Q: The target is the probable endolytic peptidoglycan transglycosylase RlpA from Bacteroidota.

Target sequence: MKKFLYLFVTIIVFTSCGKYVTKTGKASYYSDNLRGNKTANGERYQPSEYTAAHKKLPFNTTVKVTNLNNNKTVTVRINDRGPYVSGRIIDLSKAAAKELGMLNSGVVNVKIKYKRKNQ

Starting nanobody, numbered sequentially along the chain: QVQLVESGGGLAQAGGSLRLSCAASGRTSSIVAMAWFRQPPGKEREFVAAGSWTGLSTYYADSVKGRFTISRDNAKNTVYLQMNSLKPEDTAVYYCAAATNDDIDRPEDYDYWGQGTQVTVSS

Modelled complex:
């Protein structure tokens, strides 16, 4: 009887469908001298990993980043906080910035896409 | 609420180094970013560097990129500005500032300010 009651409660809890969110703004990337420093989630910055900073997204959120100038894309995981400069929406690891073709320009217009969870 | 106290200013020779400190006290949990501004003699206050309070995101004025480094010590609630390869043009009163807002492009975006510390670079 208790197992059936728990099963009914589990079935009634609706799984929130993930909703894709798209935002535009500017992206930059970390300086090399930050290698090994702790990010806001307590990891250490590794330039070769595909990670990023975002002001508010939960840590470990996966984000697709599109460079609007060349249409290249990369997928990154949020492990840090920032940037706080107006118009800048994401700071990328060096590997992610290289894949986006943005190392020479330093700052580019991007679109970011991620699945928002309502939990 | 938040009090900021700068230290580490003084006299340096061109090509030399100084390290500025900014100790934050009070209700520091609301801070999202810390910045350094400077006011050269006879000029308006200008942006130097900013950094995330909890993360690694940094931003530098073009005039100081590669020479200055902003950093912090979480245990001491202290932000630093390491100034290398100093030039006479770096002569200014340096101010520490703290923001509780998401966007921090301009001096008016900062809620708290220190009293300033003089940096003088002679040729």

A: All structures and outcomes here are computed predictions, and none is a laboratory measurement.

Q: The first candidate makes D102F and D103K in the binder's CDR3. What do those aspartates touch, and what happens?

A: D102 rests against target K55 and forms a salt bridge with target K56, while D103 bridges to target K55 and touches target S86. The edits are predicted to diminish binding greatly. No reliable pose emerges, plausibly because they remove two negative charges and add a positive one beside the target's lysines.

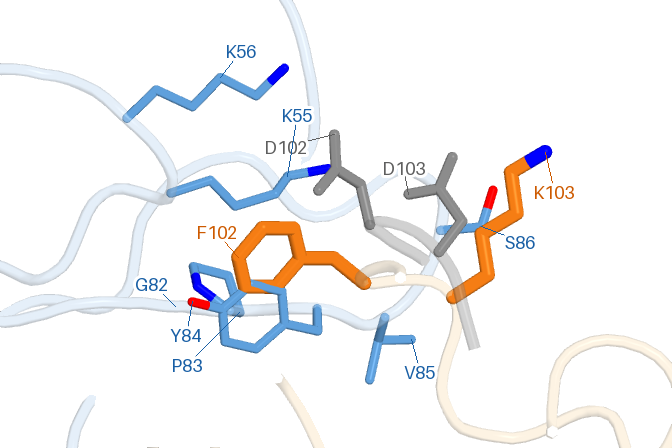
D102F and D103K overlaid on the parent's pose, with old side chains gray, new ones orange and target residues, including K55 and K56, blue. Here and below, any dashes link polar atoms that lie close in one sampled model; a bond that most other predictions lack is treated as absent in the text.

Q: What about S52L and Y59W in CDR2?

A: S52 sits against target Y84, and Y59 against target V85 and R88. The modelled interaction gets much weaker, leaving the binder's placement uncertain. Both replacements are larger, so crowding is a possible cause.

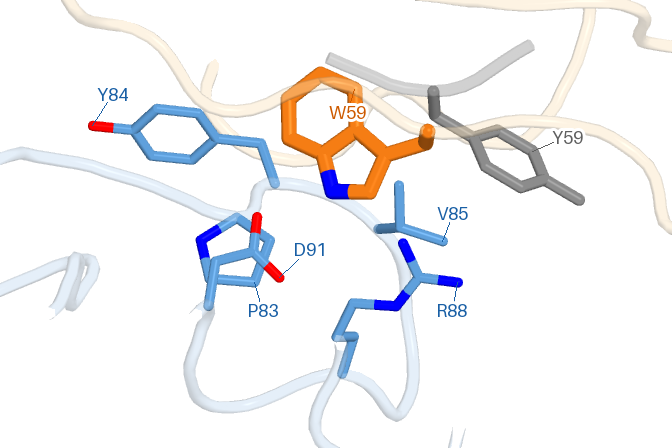
Y59W beside target V85, R88 and D91.

Q: And D103G with D105R in CDR3?

A: D103 pairs with target K55, and both aspartates touch target S86, with D105 hydrogen bonding to its backbone. This candidate underperforms in silico and has no dependable pose. Losing acidic groups and adding arginine may suit this basic patch poorly.

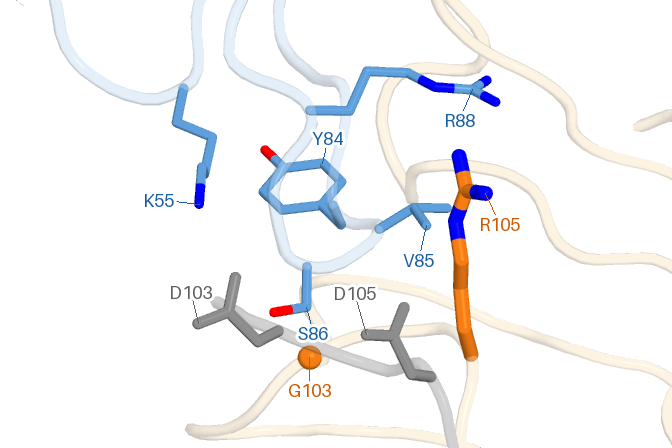
D103G and D105R overlaid on the parent's pose near target K55, S86 and R88.

Q: How do S52K in CDR2 and D102S in CDR3 fare?

A: S52 contacts target Y84, and D102 contacts target K55 and K56. Predicted binding falls sharply, with no convincing arrangement of the complex. Lysine may be too long for the serine's space, though the lost charge at binder position 102 could also matter.

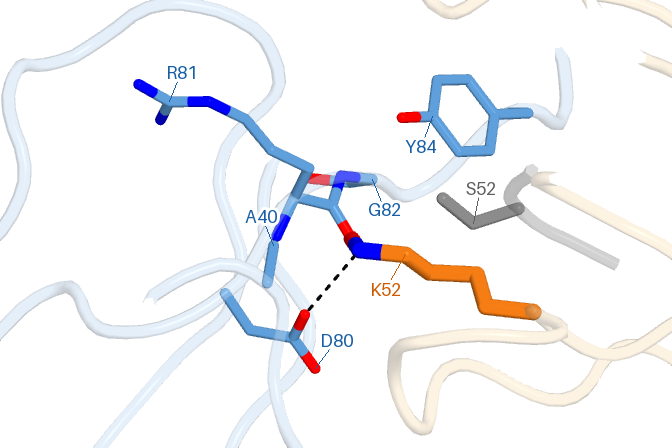
S52K near target D80, R81 and Y84.

Q: What do T54F and L56V do in CDR2?

A: T54 only grazes target T39, A40 and R81. L56 nestles among target Y30, N37, K38, T39 and Y45, with a backbone hydrogen bond to target D80. The modelled interaction gets weaker, and the pose is unresolved. Valine may be too short to fill the leucine's site, but the bulky phenylalanine could contribute.

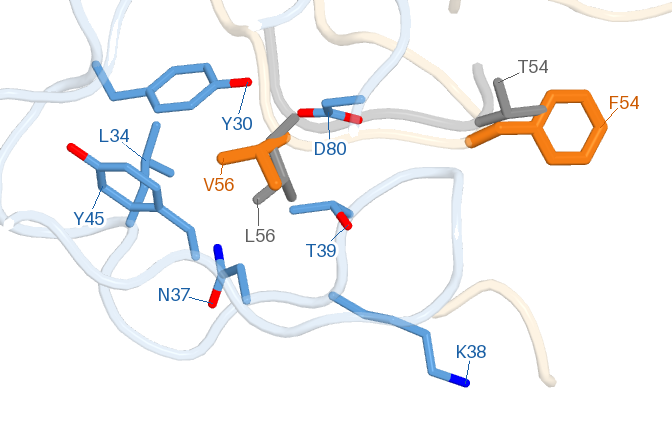
L56V and T54F with target Y30, N37, K38, T39 and Y45.

Q: What about V32T in CDR1 with D105T in CDR3?

A: V32 leans on target Y84, while D105 touches target S86 and hydrogen bonds to its backbone. The pair is predicted to boost binding, so this candidate becomes the parent. Each threonine keeps its predecessor's neighbor, but that hydrogen bond disappears, as does a backbone bond between binder I104 and target Y84. The contacts do not explain the gain.

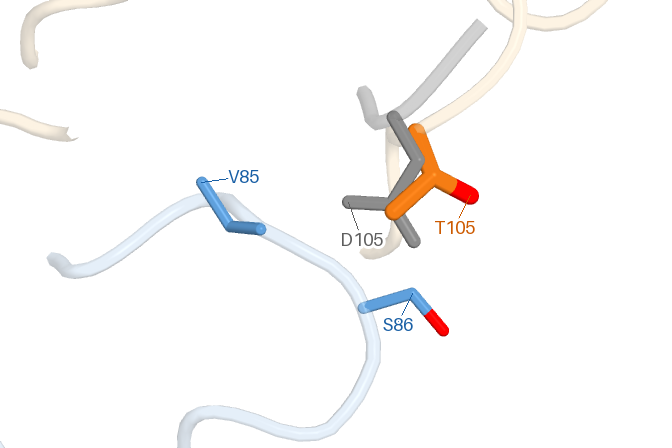
D105T beside target V85 and S86.

Q: How about A50V and T58A in CDR2?

A: A50 has no consistent target contact, and T58 just brushes target D91. The modelled interaction gets much stronger, and both edits enter the parent. V50 now reaches target Y84, A58 makes no lasting contact, and binder D102 loses its salt bridge to target K56. Extra hydrophobic packing around the tyrosine ring is a likely benefit, although neither edit is tested alone.

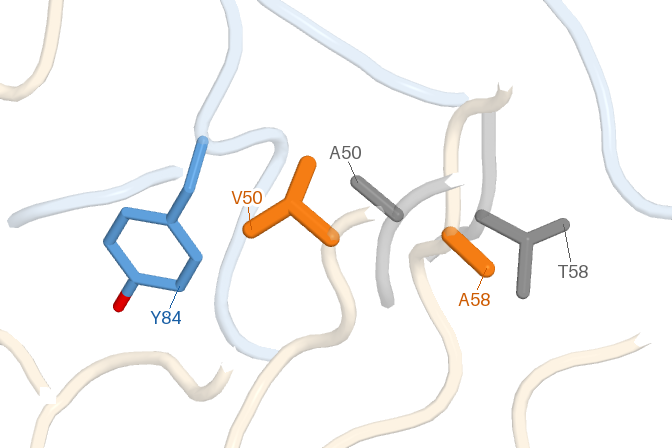
A50V and T58A with target Y84.

Q: What follows from T32I in CDR1 and L56P in CDR2?

A: T32 touches target Y84. In this parent, L56 lies against target L34, N37, K38 and T39 and bonds through its backbone to target D80. The candidate underperforms heavily in silico, without a trustworthy pose. Proline lacks an amide hydrogen and restricts the backbone, so it may disrupt both bonding and packing.

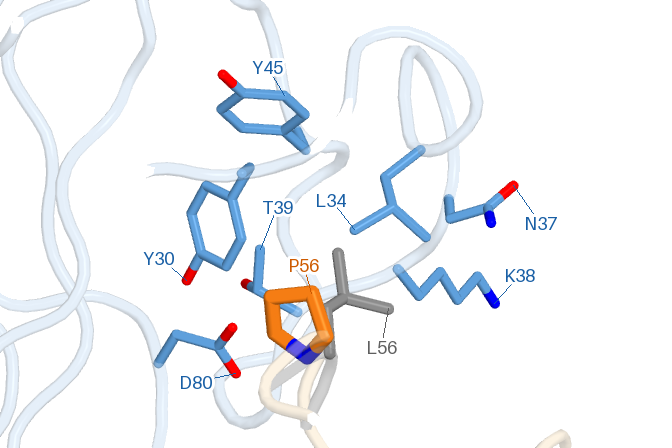
L56P overlaid on the parent's pose among target L34, N37, T39 and D80.

Q: And T32M in CDR1 with Y59F in CDR2?

A: T32 contacts target Y84. Y59 here hydrogen bonds to target S28 and D91, and also rests on target P83, V85 and R88. These edits are predicted to diminish binding severely, and no clear pose remains. Removing the tyrosine hydroxyl could cost polar contacts, or methionine could crowd target Y84.

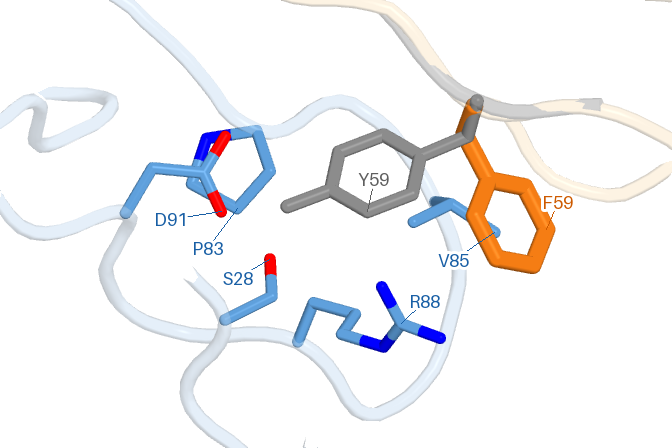
Y59F overlaid on the parent's pose near target S28, R88 and D91.

Q: What happens with T54I and S57A in CDR2?

A: T54 touches target A40, while S57 sits on target G82 and hydrogen bonds to target D91. The modelled interaction gets weaker. I54 contacts target A40 and R81, A57 contacts target G82 and P83, and binder D102 regains its salt bridge to target K56. Those additions may not make up for the serine's lost hydrogen bond.

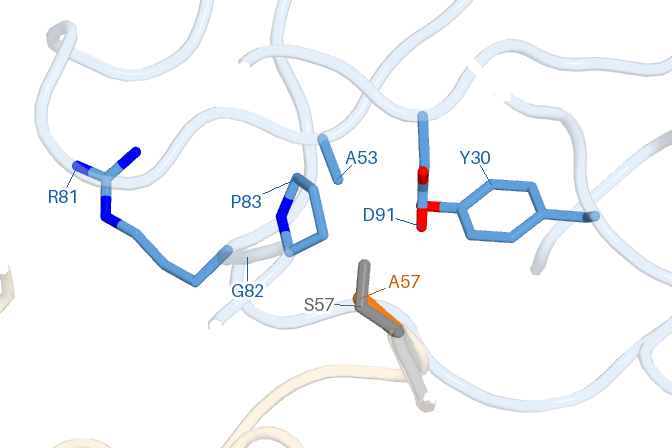
S57A near target G82, P83 and D91.

Q: What about T54K in CDR2 and T105S in CDR3?

A: The threonines touch target A40 and S86, respectively. This candidate outperforms the parent in silico and replaces it. K54 and S105 keep those same partners, so the contacts offer no clear reason, and the credit cannot be divided.

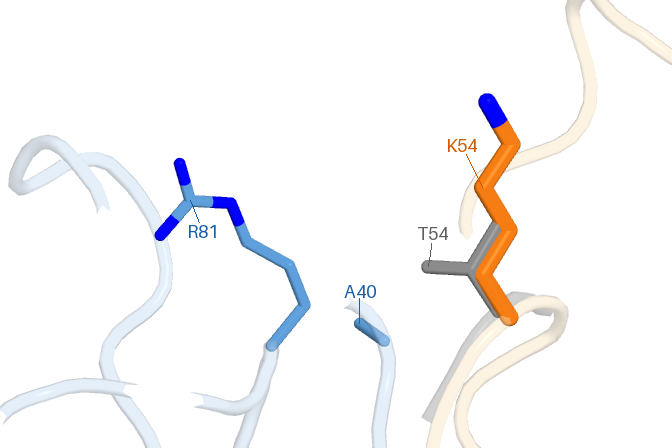
T54K beside target A40 and R81.

Q: How do L56D and S57N fare in CDR2?

A: L56 fits among target L34, N37, K38, T39 and Y45 and bonds to target D80. S57 touches target G82 and bonds to target D91. Predicted binding drops steeply, with no reliable placement. Aspartate probably pays a penalty for putting charge in a leucine's site near target D80, and asparagine may fit less neatly than serine.

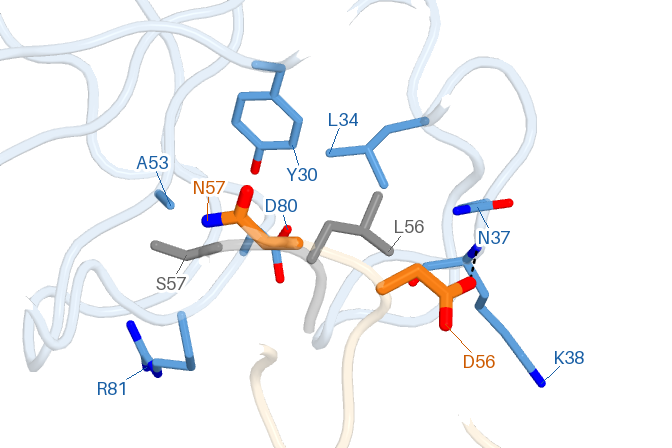
L56D and S57N among target Y30, L34, N37 and D80.

Q: And A33D in CDR1 combined with L56P in CDR2?

A: A33 lies against target Y84, and L56 occupies its site by target L34 and Y45. The modelled interaction gets far weaker, and the pose is uncertain. Burying a charge against the aromatic ring could be costly, as could proline's constraint on the loop.

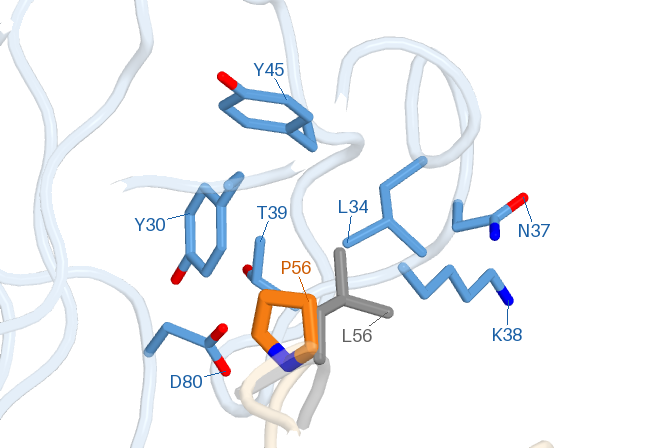
L56P overlaid on the parent's pose near target L34, Y45 and D80.

Q: What do K54S in CDR2 and S105D in CDR3 do?

A: K54 contacts target A40, and S105 contacts target S86. Together the edits are predicted to diminish binding greatly, leaving no credible pose. The starting design accommodates aspartate at 105, so a simple clash seems unlikely, and the contacts leave this loss unexplained.

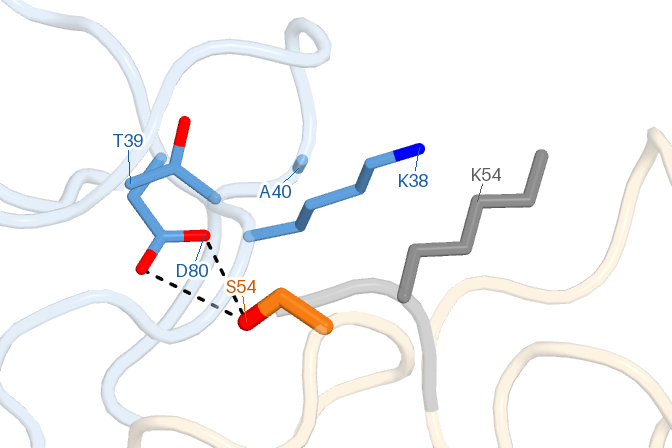
K54S near target K38, T39, A40 and D80.

Q: How about T32E in CDR1 and S57V in CDR2?

A: T32 rests on target Y84, while S57 touches target G82 and hydrogen bonds to target D91. The candidate underperforms by a wide margin in silico. E32 still meets target Y84, V57 contacts target Y30, G82, P83 and D91, and binder L56 also reaches target Y30. Despite the added packing, valine may leave the target's carboxylate without a polar partner, and glutamate may be unfavorable beside the ring.

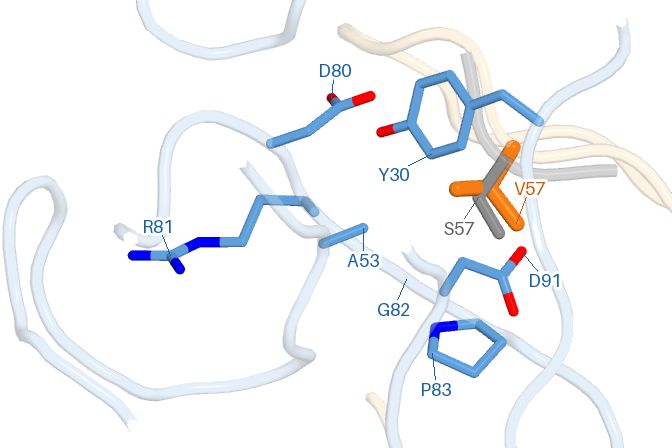
S57V among target Y30, G82, P83 and D91.

Q: What happens with D102E and I104L in CDR3?

A: D102 touches target K56, and I104 touches target Y84. Predicted binding is essentially unchanged, so the parent stays. E102 forms a salt bridge with target K56 and reaches target Y84. L104 keeps the ring contact and adds backbone hydrogen bonds to target Y84 and S86, while binder K54 loses touch with target A40. Both edits preserve side-chain chemistry, which may explain the tolerance, but the extra bonds bring no net gain.

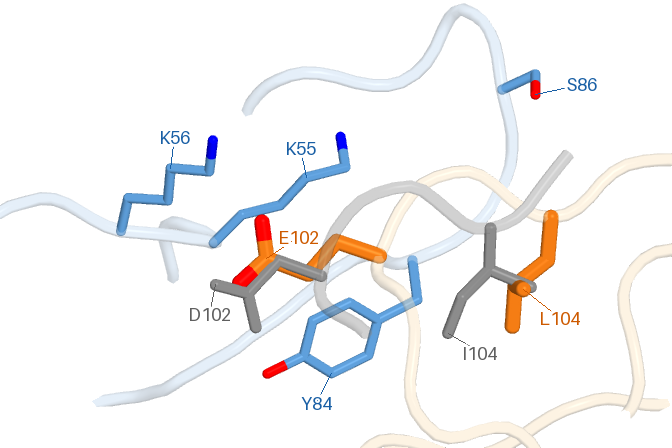
D102E and I104L with target K55, K56, Y84 and S86.

Q: And T32P in CDR1 with Y59P in CDR2?

A: T32 contacts target Y84, and Y59 lies along target V85 and R88. The modelled interaction gets much weaker, with no settled pose. The prolines may distort the backbone, and losing the tyrosine removes a broad packing surface.

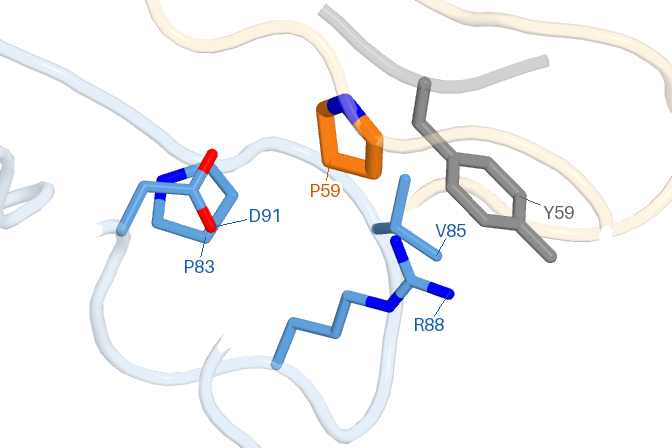
Y59P near target P83, V85, R88 and D91.

Q: Which design comes out best overall?

A: The one carrying V32T, A50V, T54K, T58A and D105S, the last by way of threonine. It far outperforms the start in silico, and its interface is predicted with confidence.

Final sequence: QVQLVESGGGLAQAGGSLRLSCAASGRTSSITAMAWFRQPPGKEREFVAVGSWKGLSAYYADSVKGRFTISRDNAKNTVYLQMNSLKPEDTAVYYCAAATNDDISRPEDYDYWGQGTQVTVSS

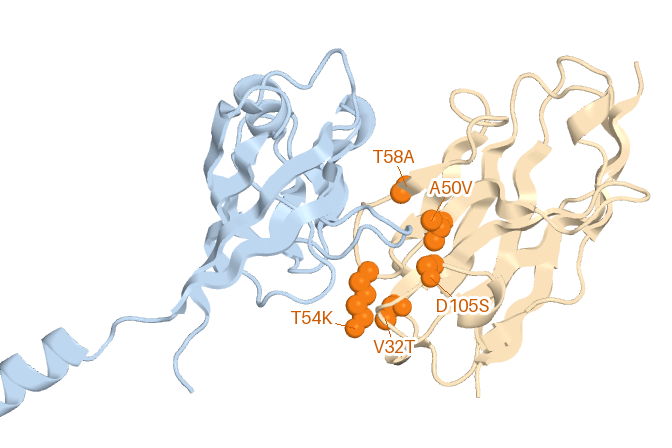
The whole final complex, with the target pale blue, the binder pale orange and side chains that differ from the start as orange spheres.

Q: What does this target want from a binder?

A: The predictions favor compact, uncharged side chains around target Y84, supplied by binder T32, A33, V50, S52 and I104. In CDR2 they also favor leucine at 56 against target L34, N37, K38, T39 and Y45, serine at 57 to hydrogen bond with target D91, and tyrosine at 59 over target V85 and R88. Binder K54 and S105 are favored as a pair, for unclear reasons. Keeping CDR3 acidic near target K55 and K56 looks preferable, though a salt bridge is not required.

The predictions disfavor prolines at binder positions 32, 56 and 59, long or charged replacements at 32, 33 and 52, a shorter or charged residue at 56, and loss of the hydroxyl at 57. Because every candidate combines two edits, each of these single-position preferences remains an inference.